Nanobody variants against a Nitrospirota protein

The target is the surface-adhesin protein E-like domain-containing protein from Nitrospirota.

Target sequence, possibly a single domain: MLLALTLLQLWSVAPLCAEWLLVDRNDRAKVYVESETISRNGEVVSVWVLDDLKTAQTRGFSTFLSTRAQEEHDCVNKRFRLVAIERFAGNMGTGQSIYKKSGESHWAPIPRETMAQSVWKFVCGKK

Starting nanobody, numbered sequentially along the chain: EVQLVESGGGLVQPGGSLRLSCAASGFTLNGNILIGWVRRAPGKGEELVAYIDLGNGGTWYADSVKGRFTISADISKNTAYLQMNSLRVEDTAVYYCARWDYGGSIFYDDDYWGQGTLVTVSS

A model of the two together, with the target as the first chain:
């Protein structure tokens, strides 16, 4: 009876098939894309992005070291939006999931010389 | 609470000028913030018009407005401005002030929009 409970807990933390490809880094964070989640619909590319932080950040009551977000990238107008986001207490999407939201945000700009621009260039095939 | 309040819209003839203001409250115009303008014309989607990066002072403009529009910020008044010159009928839209906080790496989960101000360019 105890062995069955431990086996269930081992399988509840399945390593996802997704491979996180490092796209950019700075002195505060690293950003990865899950390459198997890249999906193109015309000039809009959907992708899951992992943002891994050197120092914990707080938004409202959430203190987190990483986020995993589904982003849509507009390869023509150089903008992106969130479709889903999840915040994790640990690095690299580990630890407790402490915040989760689904729904399309407004389109946001992609600032020059940022990791956001690096992700956009990568998923849109730009140099 | 974060609020953005637009003003300065109205009716103007082609070739005319308007100055839009965006008064911010609940935060300070500084640091890792973009503030700017998005417009929505009748029957059209959102178009990003211009923004200013308050961290480095950099600006960006849509090709449709380059050379005619100028964005600025007055930190002491916690207010951003859009000077719109040489207005065209195609500039007719509701103009929204927006804030994007990229204080993390690439993350924009806290965007805020005002209620909008109508600009009508018509003879």
């Amino acid at each position: 009876m105890l062995l069955a409970l431990t086996l269930l807990q081992l399988w509840s933390v399945a390593p996802l098939c997704a491979e996180w490809l490092l796209v950019d880094r700075n002195d505060r964070a690293k950003v990865y894309v899950e390459s198997e989640t890249i999906s193109r619909n015309g000039e809009v590319v959907s992708v899951w992005v992992l943002d891994d932080l050197k120092t914990a950040q707080t938004r409202g009551f959430s203190t987190f070291l990483s986020t995993r977000a589904q982003e849509e990238h507009d390869c023509v107008n150089k903008r992106f939006r969130l479709v889903a986001i999840e915040r994790f207490a640990g690095n690299m999407g580990t630890g407790q999931s402490i915040y989760k939201k689904s729904g399309e945000s407004h389109w946001a700009p992609i600032p020059r010389e940022t990791m956001a621009q690096s992700v956009w260039k990568f998923v849109c095939g730009k140099k | 609470e974060v609020q953005l309040v637009e003003s300065g819209g109205g009716l103007v003839q082609p070739g005319g000028s308007l100055r839009l203001s965006c008064a911010a409250s609940g935060f300070t115009l500084n640091g890792n913030i973009l503030i700017g303008w998005v417009r929505r014309a009748p029957g059209k989607g959102e178009e990003l018009v211009a923004y200013i990066d308050l961290g480095n002072g950099g600006t960006w403009y849509a090709d449709s407005v380059k050379g005619r529009f100028t964005i600025s910020a007055d930190i002491s008044k916690n207010t951003a401005y859009l000077q719109m010159n040489s207005l065209r009928v195609e500039d007719t839209a509701v103009y929204y002030c927006a804030r994007w906080d990229y204080g993390g790496s690439i993350f924009y989960d806290d965007d805020y929009w005002g209620q909008g101000t109508l600009v009508t360019v018509s003879s």

All structures and binding outcomes here are computed predictions, with no experiment behind them.

True or false: D109→V/D111→N, in the nanobody's CDR3, is predicted to strengthen binding.

Result: False; predicted binding is essentially unchanged. The aspartates only graze target R87 and H106. V109 finds a hydrophobic partner in target L82, while N111 holds no lasting contact. The nanobody shifts, and its L34 and Y51 leave target P109, so gains and losses may cancel. The starting design remains the baseline, the best so far, on which each candidate is built and against which it is judged.

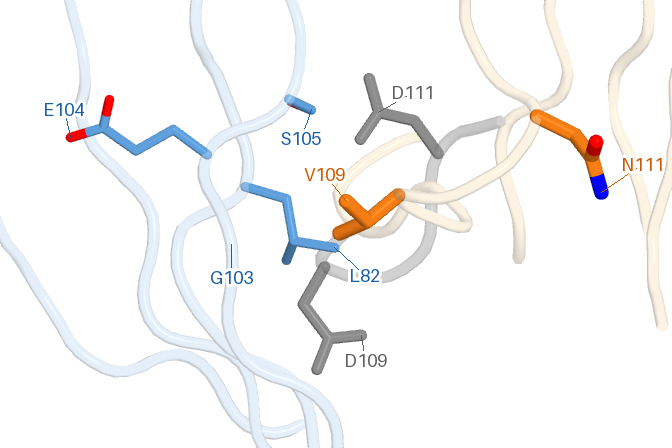
D109→V/D111→N near target L82 and E104, with the old binder laid onto the new pose; old side chains are gray, new ones orange and target residues blue. These views use one predicted model apiece and draw its polar contacts as dashes; the text goes by what most predictions agree on, which may be fewer bonds.

Is the candidate with L34→F, in CDR1, predicted to be the better binder?

Result: No, predicted worse. L34 rests against P109 and P111 in a target loop. With F34 the nanobody cannot be placed reliably, so its contacts are unknown. The rigid ring may be too bulky for a spot that suits leucine.

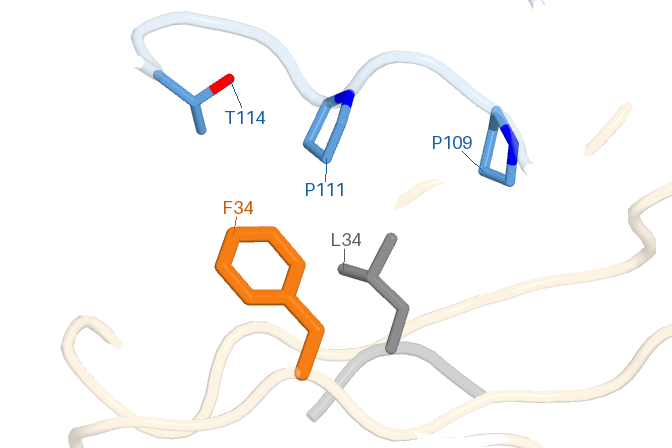
L34→F beside target P109, P111 and T114.

How is the predicted favourability of binding affected by Y108→D, in CDR3?

Result: It is about the same. Y108 lies against target F80 and A108, whereas D108 forms a salt bridge with target R87. The pose shifts, moving nanobody I106 from target V31 and A116 to V49. The charge pair appears to make up for the lost ring without surpassing it, and the baseline stays.

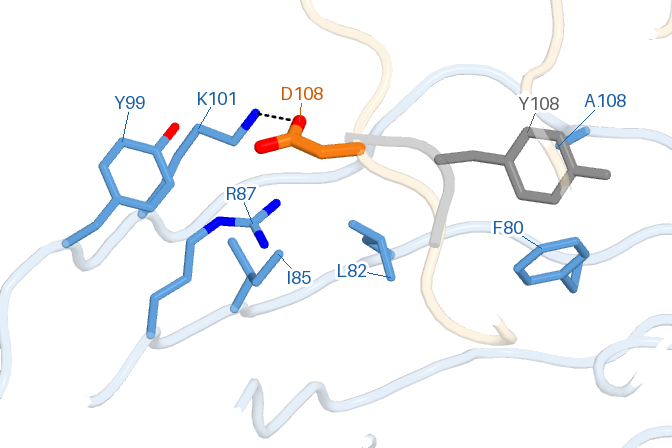
Y108→D among target F80, R87 and A108.

True or false: Y51→F/D109→E, in CDR2 and CDR3, strengthens modelled binding.

Result: False; modelled binding gets weaker. In the baseline, Y51 leans on target P109 and D109 brushes target R87. The candidate has no dependable pose, leaving it unclear whether the lost hydroxyl or the longer acidic side chain is responsible.

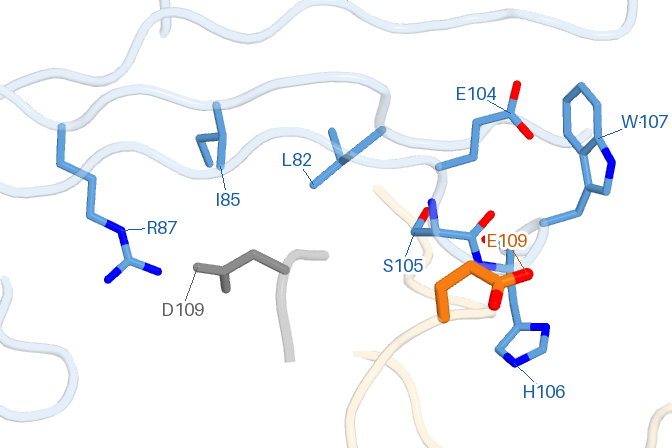
D109→E laid onto the earlier pose, near target L82, I85 and R87.

Is the W100→K/G103→Y candidate, mutated in CDR3, expected to bind better?

Result: No, it is expected to bind worse. W100 covers target A108 and P109, and the G103 backbone hydrogen-bonds to target R28. Lysine puts a charge where a broad ring was, and tyrosine restricts a flexible backbone. Without a trustworthy model of the complex, either could be the cause.

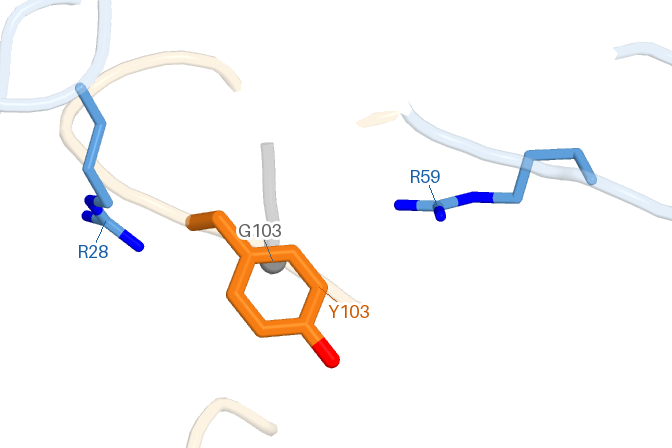
G103→Y laid onto the earlier pose, near target R28 and R59.

How does the computed favourability of binding respond to W100→I/Y108→N, in CDR3?

Result: It goes down sharply. The original rings both meet target A108, with W100 extending to target P109 and Y108 to target F80. No reliable arrangement emerges for the smaller replacements. Removing both rings plausibly leaves too little cover for this nonpolar patch.

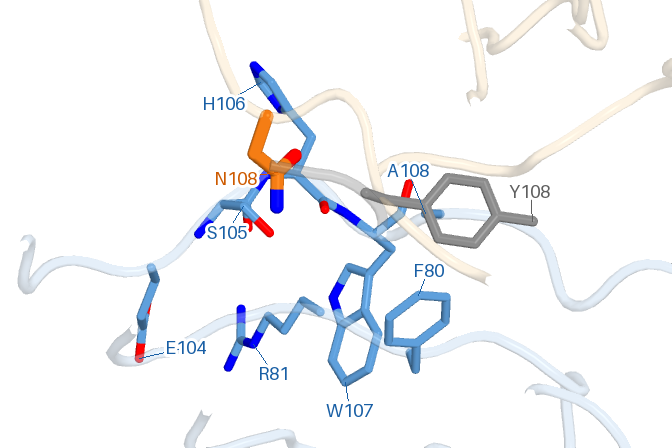
Y108→N laid onto the earlier pose, near target F80, W107 and A108.

True or false: S105→N/D110→I, in CDR3, is predicted to tighten binding.

Result: False; predicted binding gets much weaker. Nanobody S105 hydrogen-bonds to target D51 and touches target M115, while D110 forms a salt bridge with target R59. The new contacts are uncertain. Asparagine may crowd the serine's site and isoleucine cannot pair with a charge, but their effects cannot be separated.

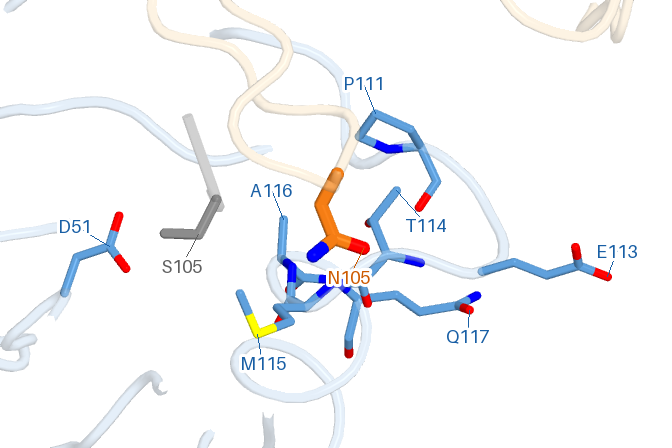
S105→N laid onto the earlier pose, near target D51 and M115.

Is the I106→S/F107→Y candidate, mutated in CDR3, predicted to be the better binder?

Result: No, predicted comparable. I106 sits against target V31 and A116; S106 touches target V31 and M115 and hydrogen-bonds to D51. F107 meets target I85, while Y107 also reaches target D51, F80, L82 and T67, hydrogen-bonding to the last. The added contacts bring no clear gain, perhaps because burying polar groups costs them their bonds to water. Neither mutation is carried forward here.

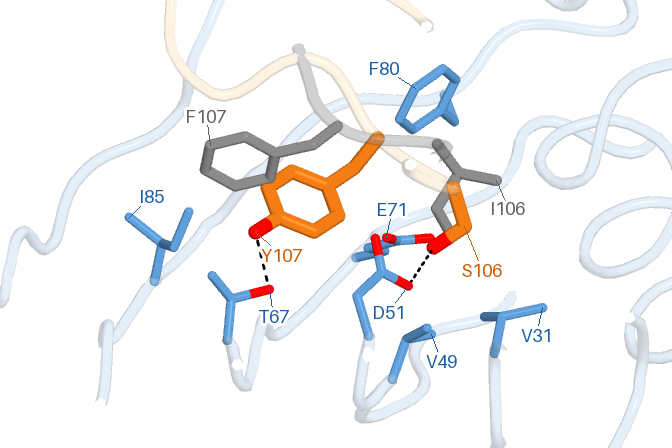
I106→S/F107→Y among target V31, D51, T67, F80 and I85.

How is the modelled favourability of binding affected by W100→E/S105→D, in CDR3?

Result: It drops steeply. The candidate has no credible placement, but the old contacts suggest reasons. Glutamate is a poor substitute for tryptophan against nonpolar target A108 and P109, and aspartate could repel target D51, the serine's hydrogen-bond partner.

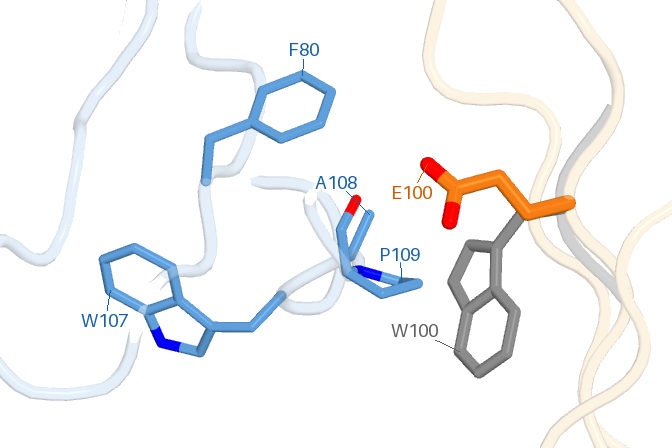
W100→E laid onto the earlier pose, near target F80, A108 and P109.

True or false: W100→E/I106→D, in CDR3, is expected to strengthen binding.

Result: False; expected binding is far weaker. Acids replace the hydrophobic side chains facing target A108 and P109 and target V31 and A116. The complex cannot be modelled with confidence, though burying unpaired charges at these sites would probably be costly.

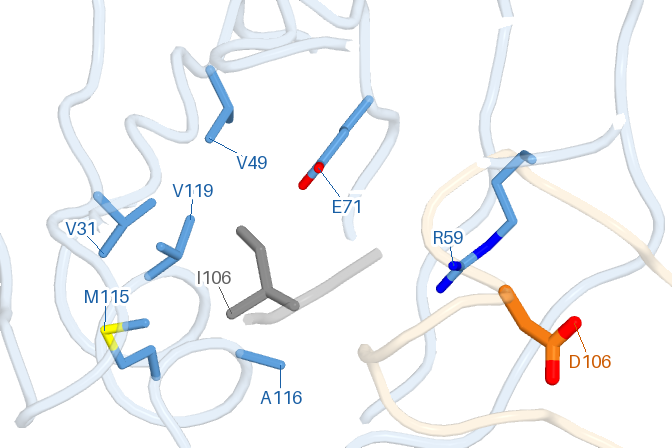
I106→D laid onto the earlier pose, near target V31, V49, E71 and A116.

Is the G104→S/D109→S candidate, mutated in CDR3, predicted to bind better?

Result: No, predicted worse. G104 only skims target R28, whereas S104 touches and hydrogen-bonds to target D51. Position 109 trades a faint contact with target R87 for one with K101. The pose shifts, and nanobody L34 leaves target P109 and P111 while E46 loses its hydrogen bond to target H106. Those losses may outweigh the gains.

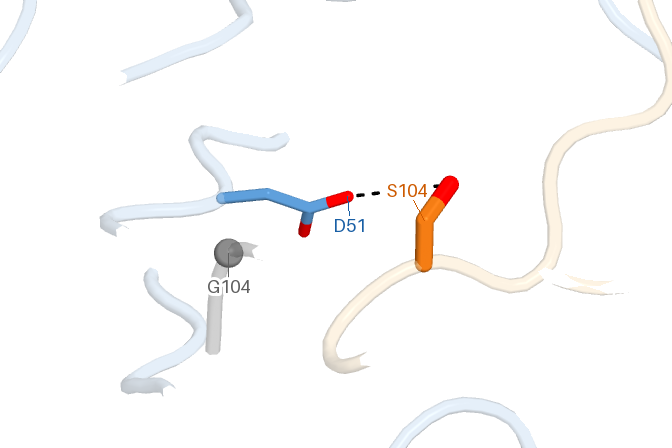
G104→S beside target D51, with the old binder laid onto the new pose.

How is the predicted favourability of binding affected by N32→Q, in CDR1?

Result: It is essentially unaffected. N32 scarcely reaches target R28, and the longer Q32 finds no regular partner, suggesting a peripheral position. Nanobody I106 loses contact with target V31 at no evident cost. The mutation is not kept.

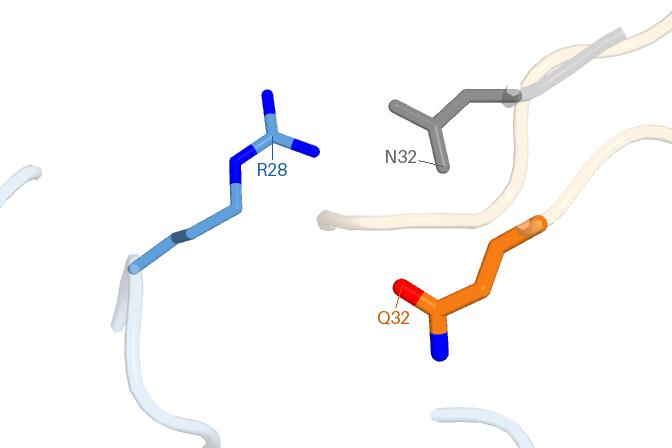
N32→Q near target R28.

True or false: L34→S/D110→N, in CDR1 and CDR3, strengthens computed binding.

Result: False; computed binding gets much weaker. Serine lacks the hydrophobic reach that L34 offers target P109 and P111, and asparagine lacks the charge that pairs D110 with target R59. Either loss could matter, and no reliable pose shows what takes their place.

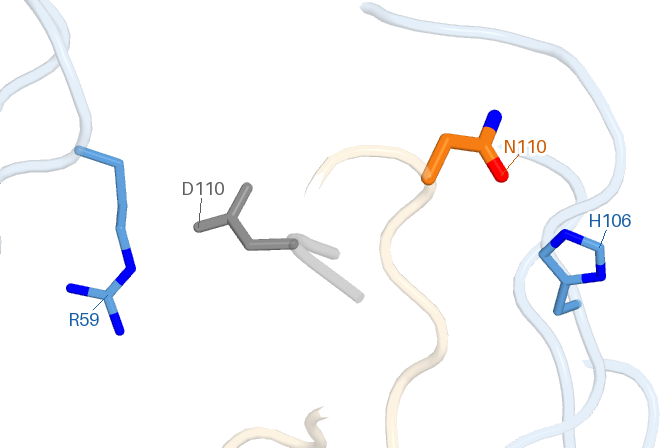
D110→N laid onto the earlier pose, near target R59 and H106.

Is the Y51→D/G58→W candidate, mutated in CDR2, predicted to be the better binder?

Result: No, predicted far worse. Y51 lies on target P109, while G58 has no consistent contact. The new geometry is unresolved. Aspartate removes a ring well suited to proline, and tryptophan in place of glycine may distort the loop. The starting design is still the baseline.

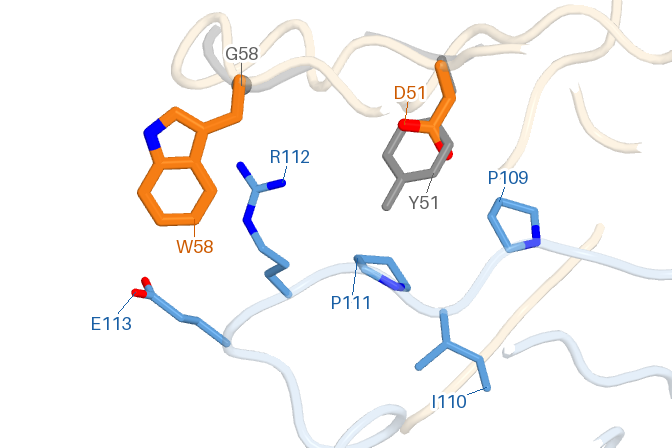
Y51→D/G58→W laid onto the earlier pose, near target P109, P111 and R112.

How is the predicted favourability of binding affected by I106→S/Y108→D, in CDR3?

Result: It goes up. Position 106 gives up target V31 and A116 for hydrogen bonds to target E71 and, through its backbone, D51. Position 108 leaves target F80 and A108 for salt bridges with target R59 and R87. In the shifted pose, nanobody Y102 takes over target F80 and A116 and hydrogen-bonds to the backbone of target P109.

Y108→D alone makes little difference, as does I106→S paired with F107→Y, so the benefit seems to depend on the combination. This candidate becomes the baseline.

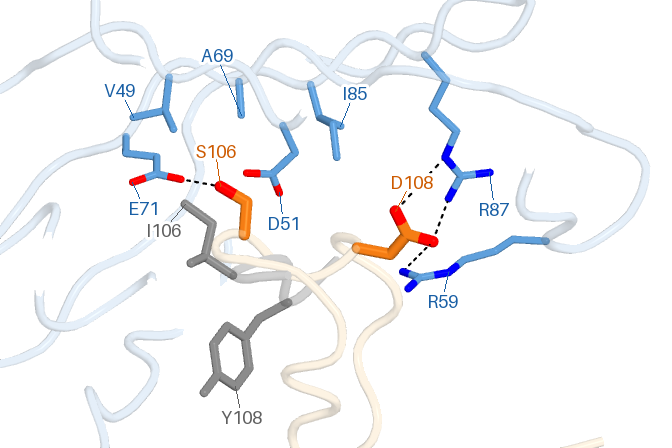
I106→S/Y108→D among target D51, R59, E71 and R87.

True or false: adding G103→Y, in CDR3, to this baseline is predicted to strengthen binding.

Result: True, predicted binding improves. G103 now hardly meets target R28, whereas Y103 settles against target R59, F64 and T67, probably covering surface that glycine leaves bare. Nanobody E46 gains a hydrogen bond to the backbone of target W107, and Y102 lets go of target A116. The earlier decline with W100→K/G103→Y may therefore reflect the lysine or the different baseline. Y103 is carried forward.

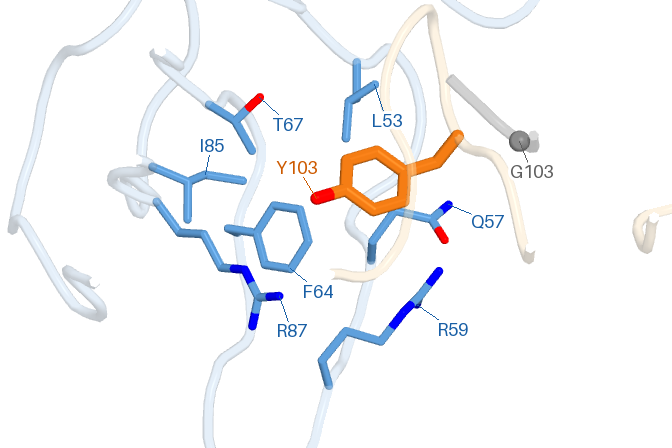
G103→Y beside target R59, F64 and T67.

Is the D53→Y/Y103→F candidate, mutated in CDR2 and CDR3, predicted to be the better binder?

Result: Yes, predicted better. D53 has no stable partner, while Y53 lies against target P111 and T114. F103 keeps target F64 and T67 but loses R59. Nanobody N56 and W100 gain hydrogen bonds to the target backbone at R112 and W107, respectively, while E46 loses its bonds to target H106 and W107, and D108 its bridge to target R59. Wider coverage of the target's proline-bearing loop may explain the gain, although neither mutation is tested alone. Both are kept.

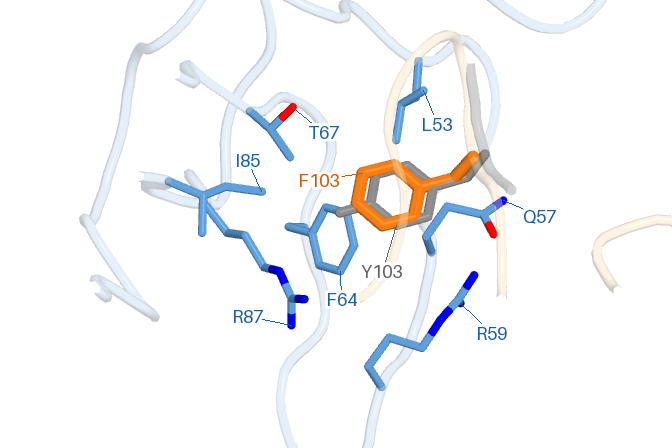
Y103→F beside target R59, F64 and T67.

The best design overall carries D53→Y/G103→F/I106→S/Y108→D. Its interface is modelled with confidence, and it is predicted to bind far better than the start.

Final sequence: EVQLVESGGGLVQPGGSLRLSCAASGFTLNGNILIGWVRRAPGKGEELVAYIYLGNGGTWYADSVKGRFTISADISKNTAYLQMNSLRVEDTAVYYCARWDYFGSSFDDDDYWGQGTLVTVSS

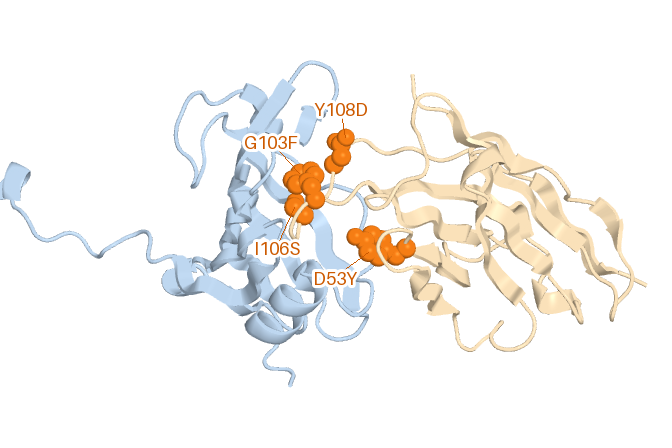
The whole final complex, with the target pale blue, the nanobody pale orange and the side chains that differ from the start as orange spheres.

What does this target want from a binder?

The predictions favour hydrophobic and aromatic cover for the target loop around A108, P109 and P111, supplied by nanobody L34, L48, Y51, Y53, W100 and Y102. They also favour an aromatic ring at nanobody position 103 against target F64 and T67, while F107 covers target F80 and L82.

Among polar residues, they favour a small hydrogen-bonding serine at nanobody position 105 facing target D51, and S106 together with an acidic D108, although S106 has no clear contact of its own in the final model. There, nanobody D108 pairs with target R87 and D101 with target R59.

The predictions argue against enlarging nanobody L34 to phenylalanine. Every candidate replacing its W100, Y51, S105 or D110 also fares worse, though always alongside another mutation. Charges facing the target's prolines and an acid at nanobody position 105 look best avoided, and extra contacts alone do not ensure better predicted binding.